The binder covers a mostly helical surface on an AraC family transcriptional regulator from Sphingobacteriaceae. Isoleucines and threonines line the middle of this surface, with charged side chains around it and a loop near the target's C terminus along one edge. The binder is a 78-residue miniprotein that makes contact mainly through its first and third helices. All structures and effects here come from prediction rather than measurement, and real binding may differ.

Target sequence: MLKAAKILEEQMTQKFPGVNALATSVQVSPSKLKRDFKKEHGLTPLEYFRTRQIIYITGMLNGRQKTIKELAMMLGFKKISAFSVWYRKISGTDII

Starting binder: QHFTRAEQDAALELAVRNRRAMKRRPHRRAINRLIRRFRRGGISALALVRFSIRMIRRGRALDAGEEEDEDEDEDEDQ

Modelled complex:
């Protein structure tokens, strides 16, 4: 499961790869991936991915290394407003 | 997992934002306990953020009069 977590971290600026694709990449069934990943990390693969994304985004903003516009574009959002709505949905708070 | 200082600071900021937005006192106290555990090295940056998000979502569901639709994190009550 360490390989699966590393794949998710490498792709955190992209879309979630999907449980089936991730399971194929580490050569286990999707059911085994979900169970073993949660046993090792305490999170589902999707929860892990979203939490890593939010930590990354917040760190970039706080460190002033990226603007909101740059992060929205990097993550594939066409409008800053859509990115802000998504950020609140995932993190529980507004991006500001 | 190893998190940079910037990522650890971001995790703390996210937890503080969720605590500030939480209307329910027991849920704010739960987030405070998570923050104290994080500062003592008892939980990771990942765990801090995940559990604080779960607390704010649970509080919002209760405020709306809805039942929780997803499983609670079993580790939250340990």
């Amino acid at each position: 499961m360490l390989k699966a977590a590393k794949i998710l971290e490498e792709q955190m600026t992209q879309k979630f790869p999907g449980v089936n694709a991730l399971a194929t990449s580490v050569q286990v069934s999707p059911s085994k991936l979900k169970r073993d990943f949660k046993k090792e990390h305490g999170l589902t693969p999707l929860e892990y991915f979203r939490t890593r994304q939010i930590i990354y985004i917040t760190g970039m903003l706080n460190g002033r290394q990226k603007t909101i516009k740059e992060l929205a574009m990097m993550l594939g959002f066409k409008k800053i407003s859509a990115f802000s709505v998504w950020y609140r949905k995932i993190s529980g708070t507004d991006i500001i | 997992q190893h998190f940079t200082r910037a990522e650890q600071d971001a995790a703390l900021e996210l937890a503080v934002r969720n605590r500030r937005a939480m209307k329910r006192r027991p849920h704010r106290r739960a987030i405070n306990r998570l923050i104290r555990r994080f500062r003592r090295g008892g939980i990771s940056a990942l765990a801090l953020v995940r559990f604080s998000i779960r607390m704010i979502r649970r509080g919002r569901a209760l405020d709306a009069g809805e039942e929780e639709d997803e499983d609670e994190d079993e580790d939250e009550d340990q």

Each design is built on the template, the best binder so far, and compared with it. The starting binder is the first template.

Design 1 is N18→L, in helix 1. The asparagine hydrogen bonds to the backbone of target S91 and rests against T93. Introducing N18→L is predicted to raise binding to the target. Leucine gives up the hydrogen bond and lies against target G92 and T93, while binder L46 loses contact with target R52. Nonpolar cover for this loop seems to be worth more than a hydrogen bond that must compete with water. This design becomes the template.

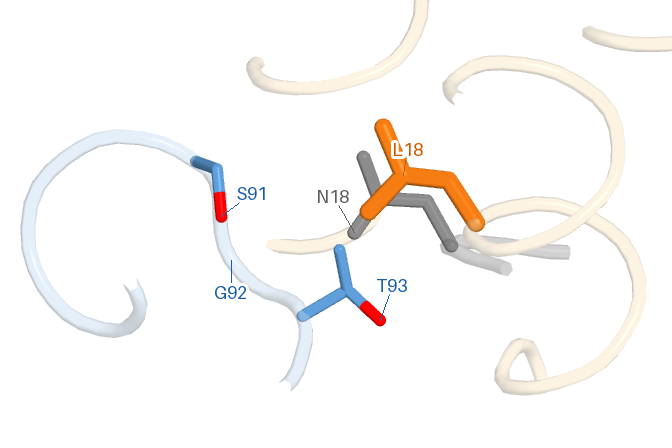
N18→L beside target S91, G92 and T93, with the old side chain in gray, the new one in orange and target residues in blue. Each close-up shows one of several predicted models, with close polar atoms joined by dashes; only those that persist from model to model count as bonds in the text.

Design 2 is V49→W, in helix 3, where the valine sits against target T51, I54 and I55. In this binder, V49→W sharply reduces predicted binding. The binder can no longer be placed reliably on the target. Valine lies in the middle of the interface, and the likely problem is that a bulky indole ring has no room between the helices. The template keeps V49.

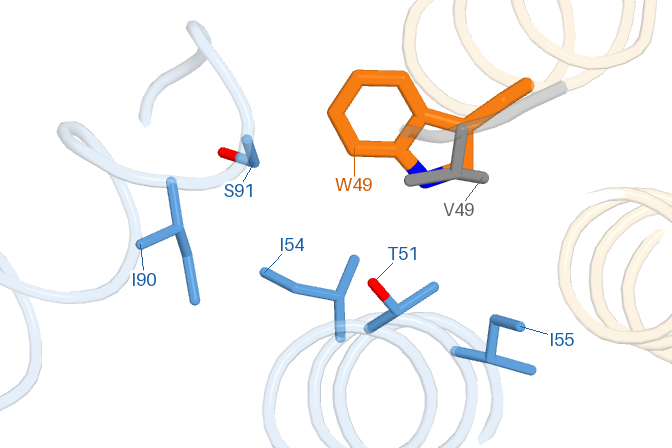
V49→W with target T51, I54, I55, I90 and S91.

Design 3 is L18→K, replacing the leucine that covers target G92 and T93. Think of L18→K as a downgrade to predicted binding. Lysine hydrogen bonds to the target's S91 backbone and touches T93, and the binder shifts position. Binder E13 and R17 gain hydrogen bonds to target N62 and Y87, respectively. Binder R60 moves away from the like charge of target R88 but loses its bond to the G92 backbone. The new polar contacts apparently do not make up for the leucine's nonpolar fit, and L18 stays.

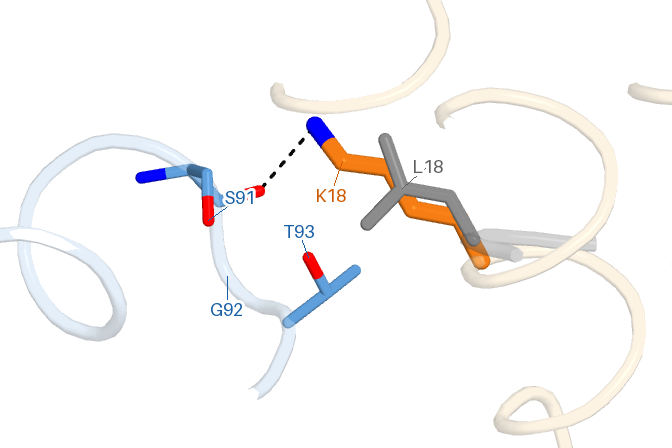
L18→K next to target S91, G92 and T93.

Design 4 is R17→Y. This helix 1 arginine hydrogen bonds to target N62 and leans on T93. Introducing R17→Y is expected to lower binding greatly. No dependable bound arrangement emerges, so the tyrosine's contacts cannot be read. A rigid, neutral ring may be unable to stand in for a flexible chain tipped with charged hydrogen bond donors. The template is unchanged.

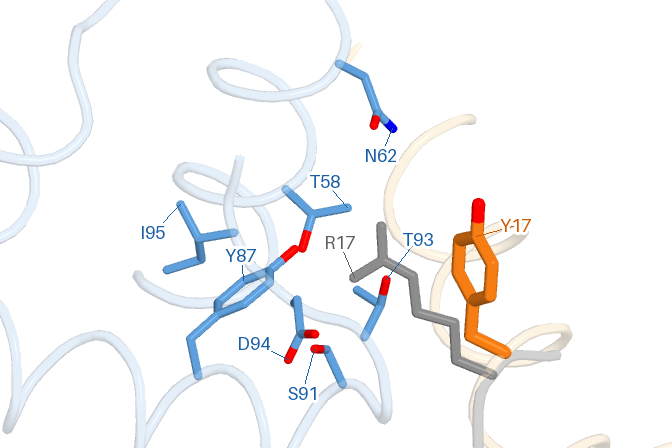
R17→Y among target residues including N62, Y87, T93 and D94.

Design 5 is L14→R, at a helix 1 leucine nestled against target I54, I55 and T58. In this binder, L14→R strongly reduces modelled binding. The arginine reaches to the backbone of target S91 for a hydrogen bond, and the leucine's contacts disappear. The binder settles differently, with its E13 bonding to target N62 and its I56 meeting target G92. The probable cost is the loss of a hydrophobic partner for the target's isoleucines, together with a charge that is hard to bury. L14 is retained.

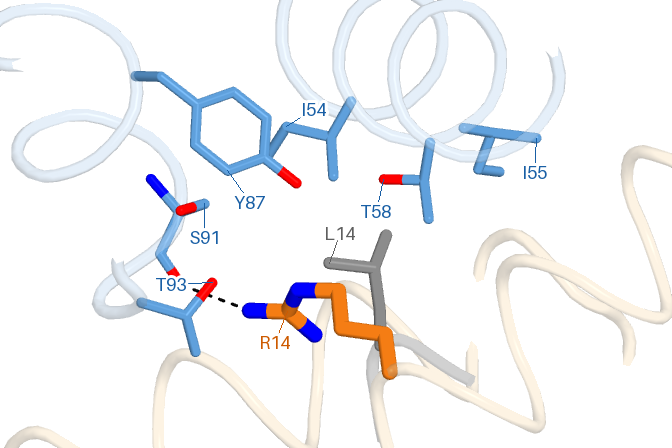
L14→R with target I54, I55, T58, Y87, S91 and T93.

Design 6 is A45→S, at a helix 3 alanine that only grazes target I55. Think of A45→S as a neutral mutation for predicted binding. Serine makes the same glancing contact, which suggests that the position is exposed enough to take a hydroxyl at little cost. The mutation is not carried forward.

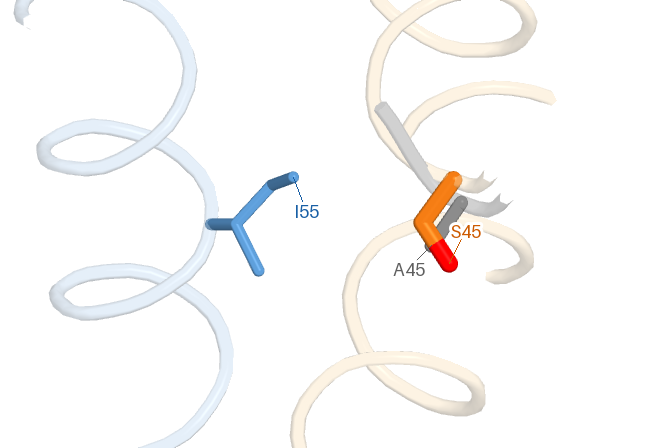
A45→S near target I55.

Design 7 is E13→N, in helix 1, where the glutamate makes only faint contact with target N62. Introducing E13→N is predicted to leave binding essentially intact. Asparagine brushes target T58 and N62 without engaging either firmly. The negative charge therefore looks dispensable at this edge of the interface. The template keeps E13.

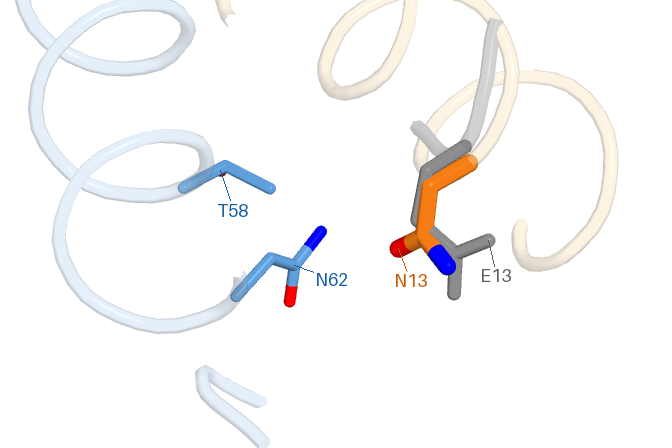
E13→N alongside target T58 and N62.

Design 8 is H2→E + F3→Y + I53→T. In the binder's N-terminal loop, H2 lightly touches target R52, and F3 lies against R52 and I55. In helix 3, I53 rests on target S91. In this binder, the combination makes little difference to computed binding. E2 has no lasting contact, Y3 holds on to target R52 but not I55, and T53 still meets S91. Binder L46 also regains contact with target R52. These positions appear tolerant, although gains and losses could be cancelling. None of the three mutations is kept.

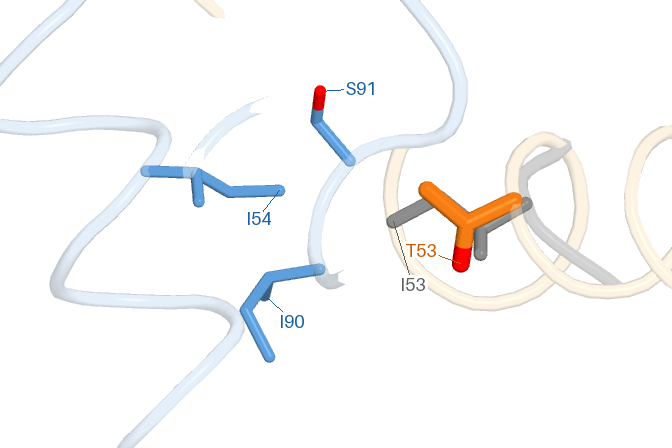
I53→T with target I54, I90 and S91.

Design 9 is R50→K, at a helix 3 arginine that lies against target L43. Think of R50→K as neutral for expected binding. Lysine preserves that contact and adds a hydrogen bond to the backbone of target G42. Both side chains offer a long aliphatic stem and a positive tip, which may be why they serve about equally well. The template retains the arginine.

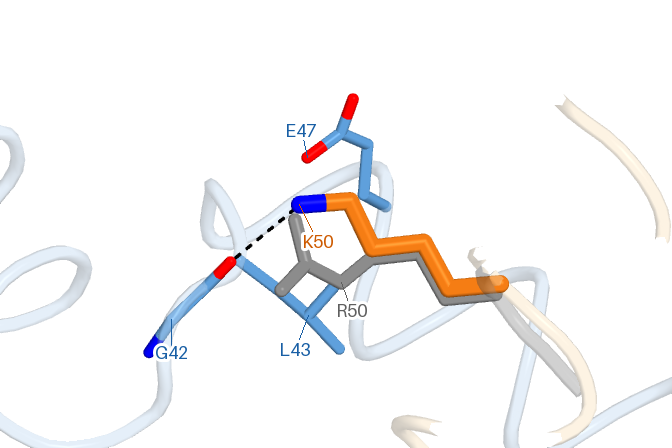
Binder R50→K beside target G42, L43 and E47.

Design 10 is R17→E, reversing the charge of the residue that bonds to target N62 and touches T93. Introducing R17→E is predicted to lower binding severely. The binder's position on the target becomes uncertain. Glutamate is shorter than arginine and cannot donate hydrogen bonds in its charged form, and repulsion from nearby target D94 may add to the penalty. The mutation is dropped.

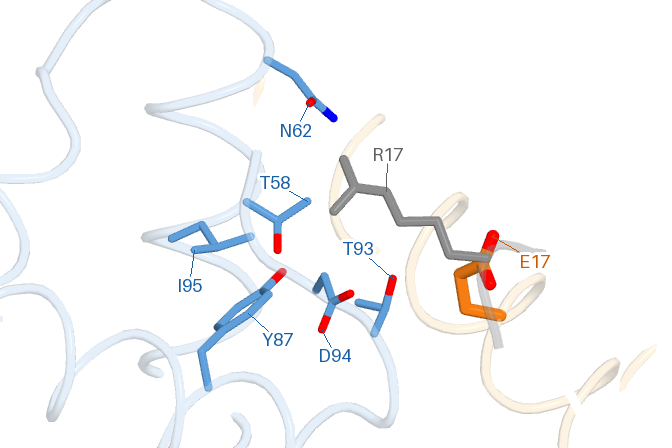
R17→E with target T58, N62, Y87, T93, D94 and I95.

Design 11 is L18→R, at the leucine lying over target G92 and T93. In this binder, L18→R reduces predicted binding by a wide margin. Arginine bonds to the target's S91 backbone and contacts T93. Elsewhere, binder R17 bonds to the backbone of target I95, and binder I56 meets G92. Asparagine, lysine and arginine all make the S91 bond and all trail leucine, so the site seems to prefer a nonpolar side chain. The contacts do not explain why arginine costs more than lysine. L18 remains.

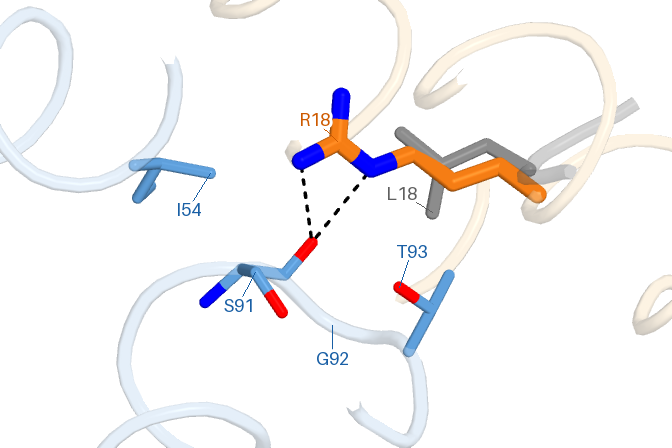
L18→R near target I54, S91, G92 and T93.

Design 12 is I53→V, trimming the helix 3 side chain that rests on target S91. Think of I53→V as a neutral change in modelled binding. Valine reaches S91 as well, so isoleucine's extra carbon probably contributes little. The template keeps I53.

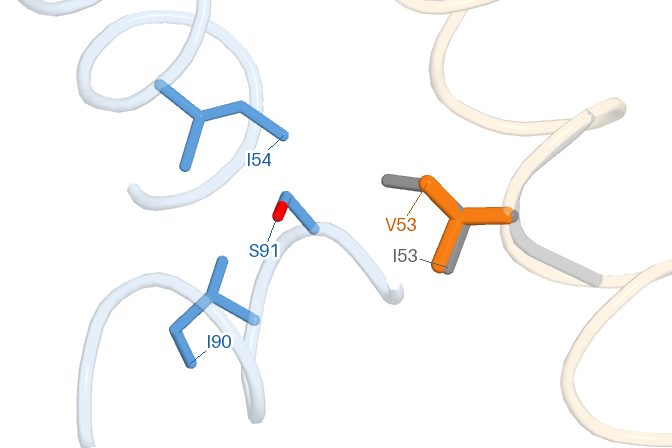
I53→V beside target I54, I90 and S91.

Design 13 is R17→S, putting a small polar residue in place of the arginine that spans target N62 and T93. Introducing R17→S is expected to lower binding steeply. The prediction gives no trustworthy placement of the binder. Serine is neither bulky nor negative, so the simplest reading across tyrosine, glutamate and serine is that arginine's own reach, charge or hydrogen bonding is missed. R17 stays.

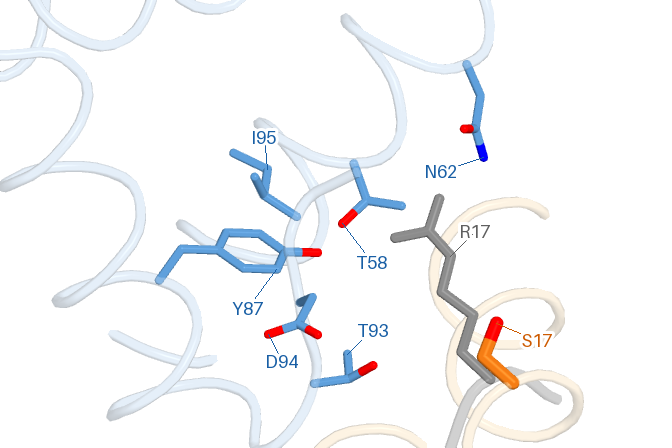
R17→S, with the variant overlaid on the earlier design's pose, near target residues including N62, Y87 and T93.

Design 14 is A47→V, at a helix 3 alanine with no persistent contact to the target. In this binder, A47→V boosts predicted binding. Valine does not engage the target either, but binder E13 gains a hydrogen bond to target N62, and D75 in the binder's acidic tail forms a salt bridge with target R50. The larger side chain might adjust the binder's own packing, though nothing in its direct contacts explains the gain. This design, carrying L18 and V47, becomes the template.

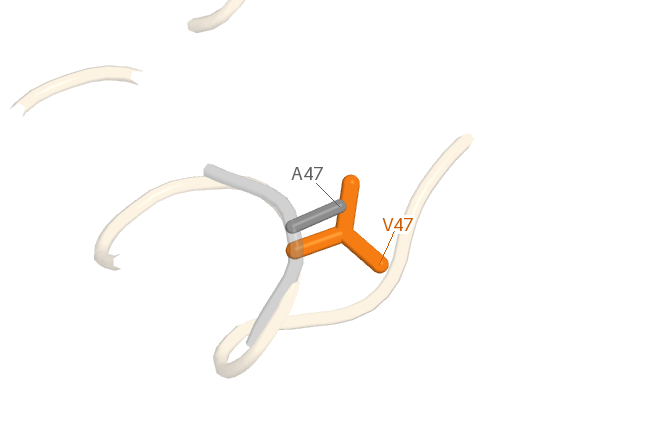
A47→V, with no target residue close enough to be drawn.

Design 15 is A10→Y + R17→V + L46→I. In the current template, A10 in helix 1 sits against target T58, R17 bonds to the backbone of target D94, and L46 in helix 3 lies among target L43, Y48, T51 and R52. Think of this combination as a major downgrade to predicted binding. The complex is too uncertain for new contacts to be assigned. Losing R17 could be enough, given the earlier substitutions there, but crowding by Y10 or the different branching of I46 may contribute, and this design cannot separate them. All three are discarded.

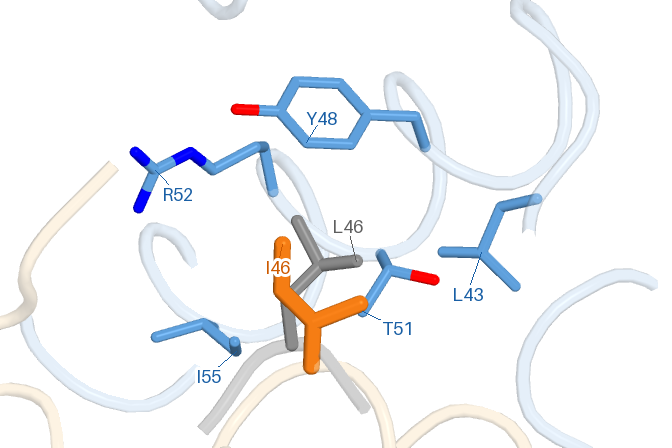
L46→I with target L43, Y48, T51, R52 and I55.

Design 16 is E66→L, in the binder's C-terminal loop, where the glutamate has no stable partner on the target. Introducing E66→L is predicted to leave binding about where it is. Leucine finds no partner either. Removing one charge from such an acidic stretch, away from the interface, presumably changes little. The template keeps E66.

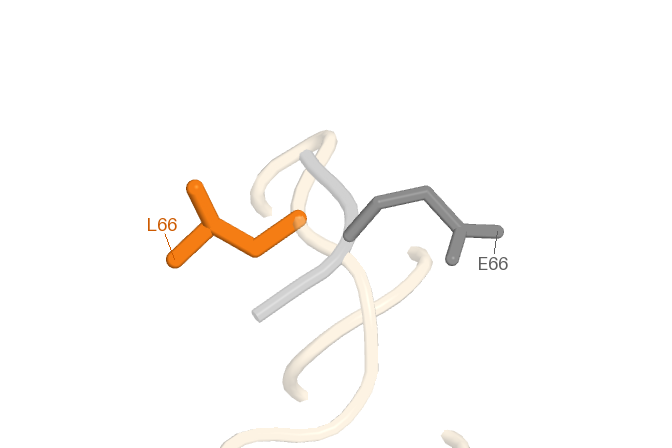
E66→L, with no target residue near enough to appear.

Design 17 is E13→D + A45→P + L46→A. Binder E13 hydrogen bonds to target N62, A45 skims target I55, and L46 contacts target L43, Y48, T51 and R52. In this binder, the three mutations together boost computed binding. D13 keeps the bond to N62, P45 still skims I55, and A46 touches only Y48. New contacts appear elsewhere: binder Q1 meets target H41, binder H2 makes a backbone hydrogen bond to target R52, and binder A11 settles against target I55. A smaller residue at 46 may let the N-terminal loop and helix 1 approach more closely, and proline is often well accommodated near the start of a helix. No single mutation can be credited, and all three enter the template.

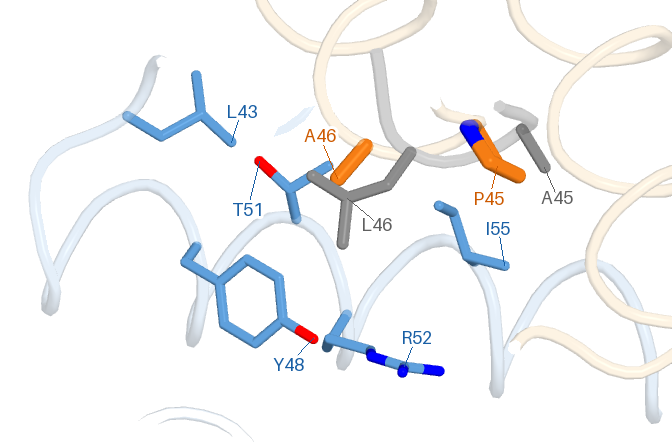
L46→A + A45→P with target L43, Y48, T51, R52 and I55.

Design 18 is D77→F, at a tail aspartate that lies against target K15. Think of D77→F as a neutral mutation for expected binding. Phenylalanine leaves K15 and makes only marginal contact with target R50 and W86. The tail is probably too mobile to seat an aromatic ring firmly. The template keeps D77.

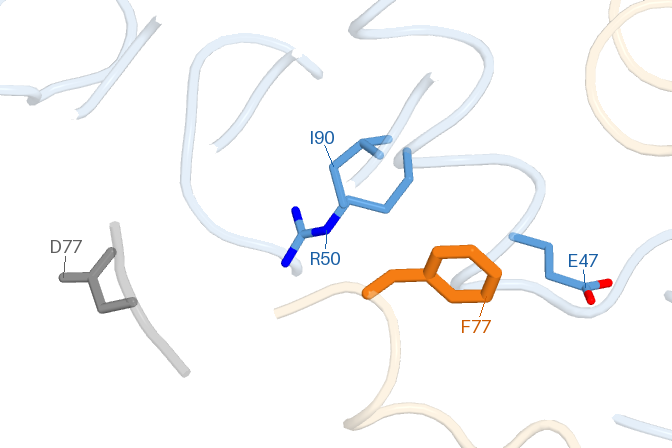
D77→F, with the old binder overlaid on the new pose, near target E47, R50 and I90.

The best binder overall is design 17, which carries E13→D + N18→L + A45→P + L46→A + A47→V. Its predicted binding is far better than that of the starting binder, and its interface is modelled with confidence.

Final binder: QHFTRAEQDAALDLAVRLRRAMKRRPHRRAINRLIRRFRRGGISPAVLVRFSIRMIRRGRALDAGEEEDEDEDEDEDQ

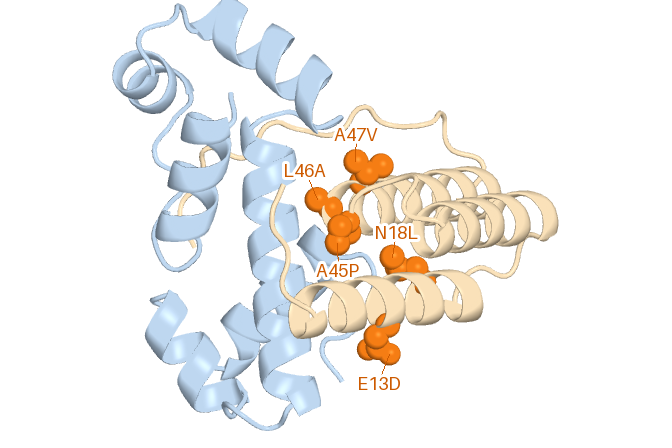
The whole final complex, with the target in pale blue, the binder in pale orange and the side chains that differ from the start as orange spheres.

The predictions favor a binder that covers target T51, I54, I55 and T58 with small and medium nonpolar side chains. Binder L14 and V49 carry this center, flanked by A10 and A11. At the target's C-terminal loop, they favor leucine at binder position 18 over the polar alternatives tried. Beside it they favor arginine at 17, whose hydrogen bond partner varies between models but whose every tested replacement leaves the complex uncertain.

Around the center, the favored design pairs binder E7 with target R52, binder R50 and R54 with target E47, and binder D13 with target N62, while binder R57 and R60 bond to the target backbone at K89 and G92. Most of these contacts are not tested individually. Valine is favored at binder position 47 for no evident contact reason, and alanine at 46 is supported only together with D13 and P45. Binder positions 13, 45, 50 and 53 accept modest substitutions, and hydrophobic residues at 66 or 77 bring no predicted gain. The changes to avoid are a large aromatic at 49, a positive charge at 14 or 18, and the loss of arginine at 17.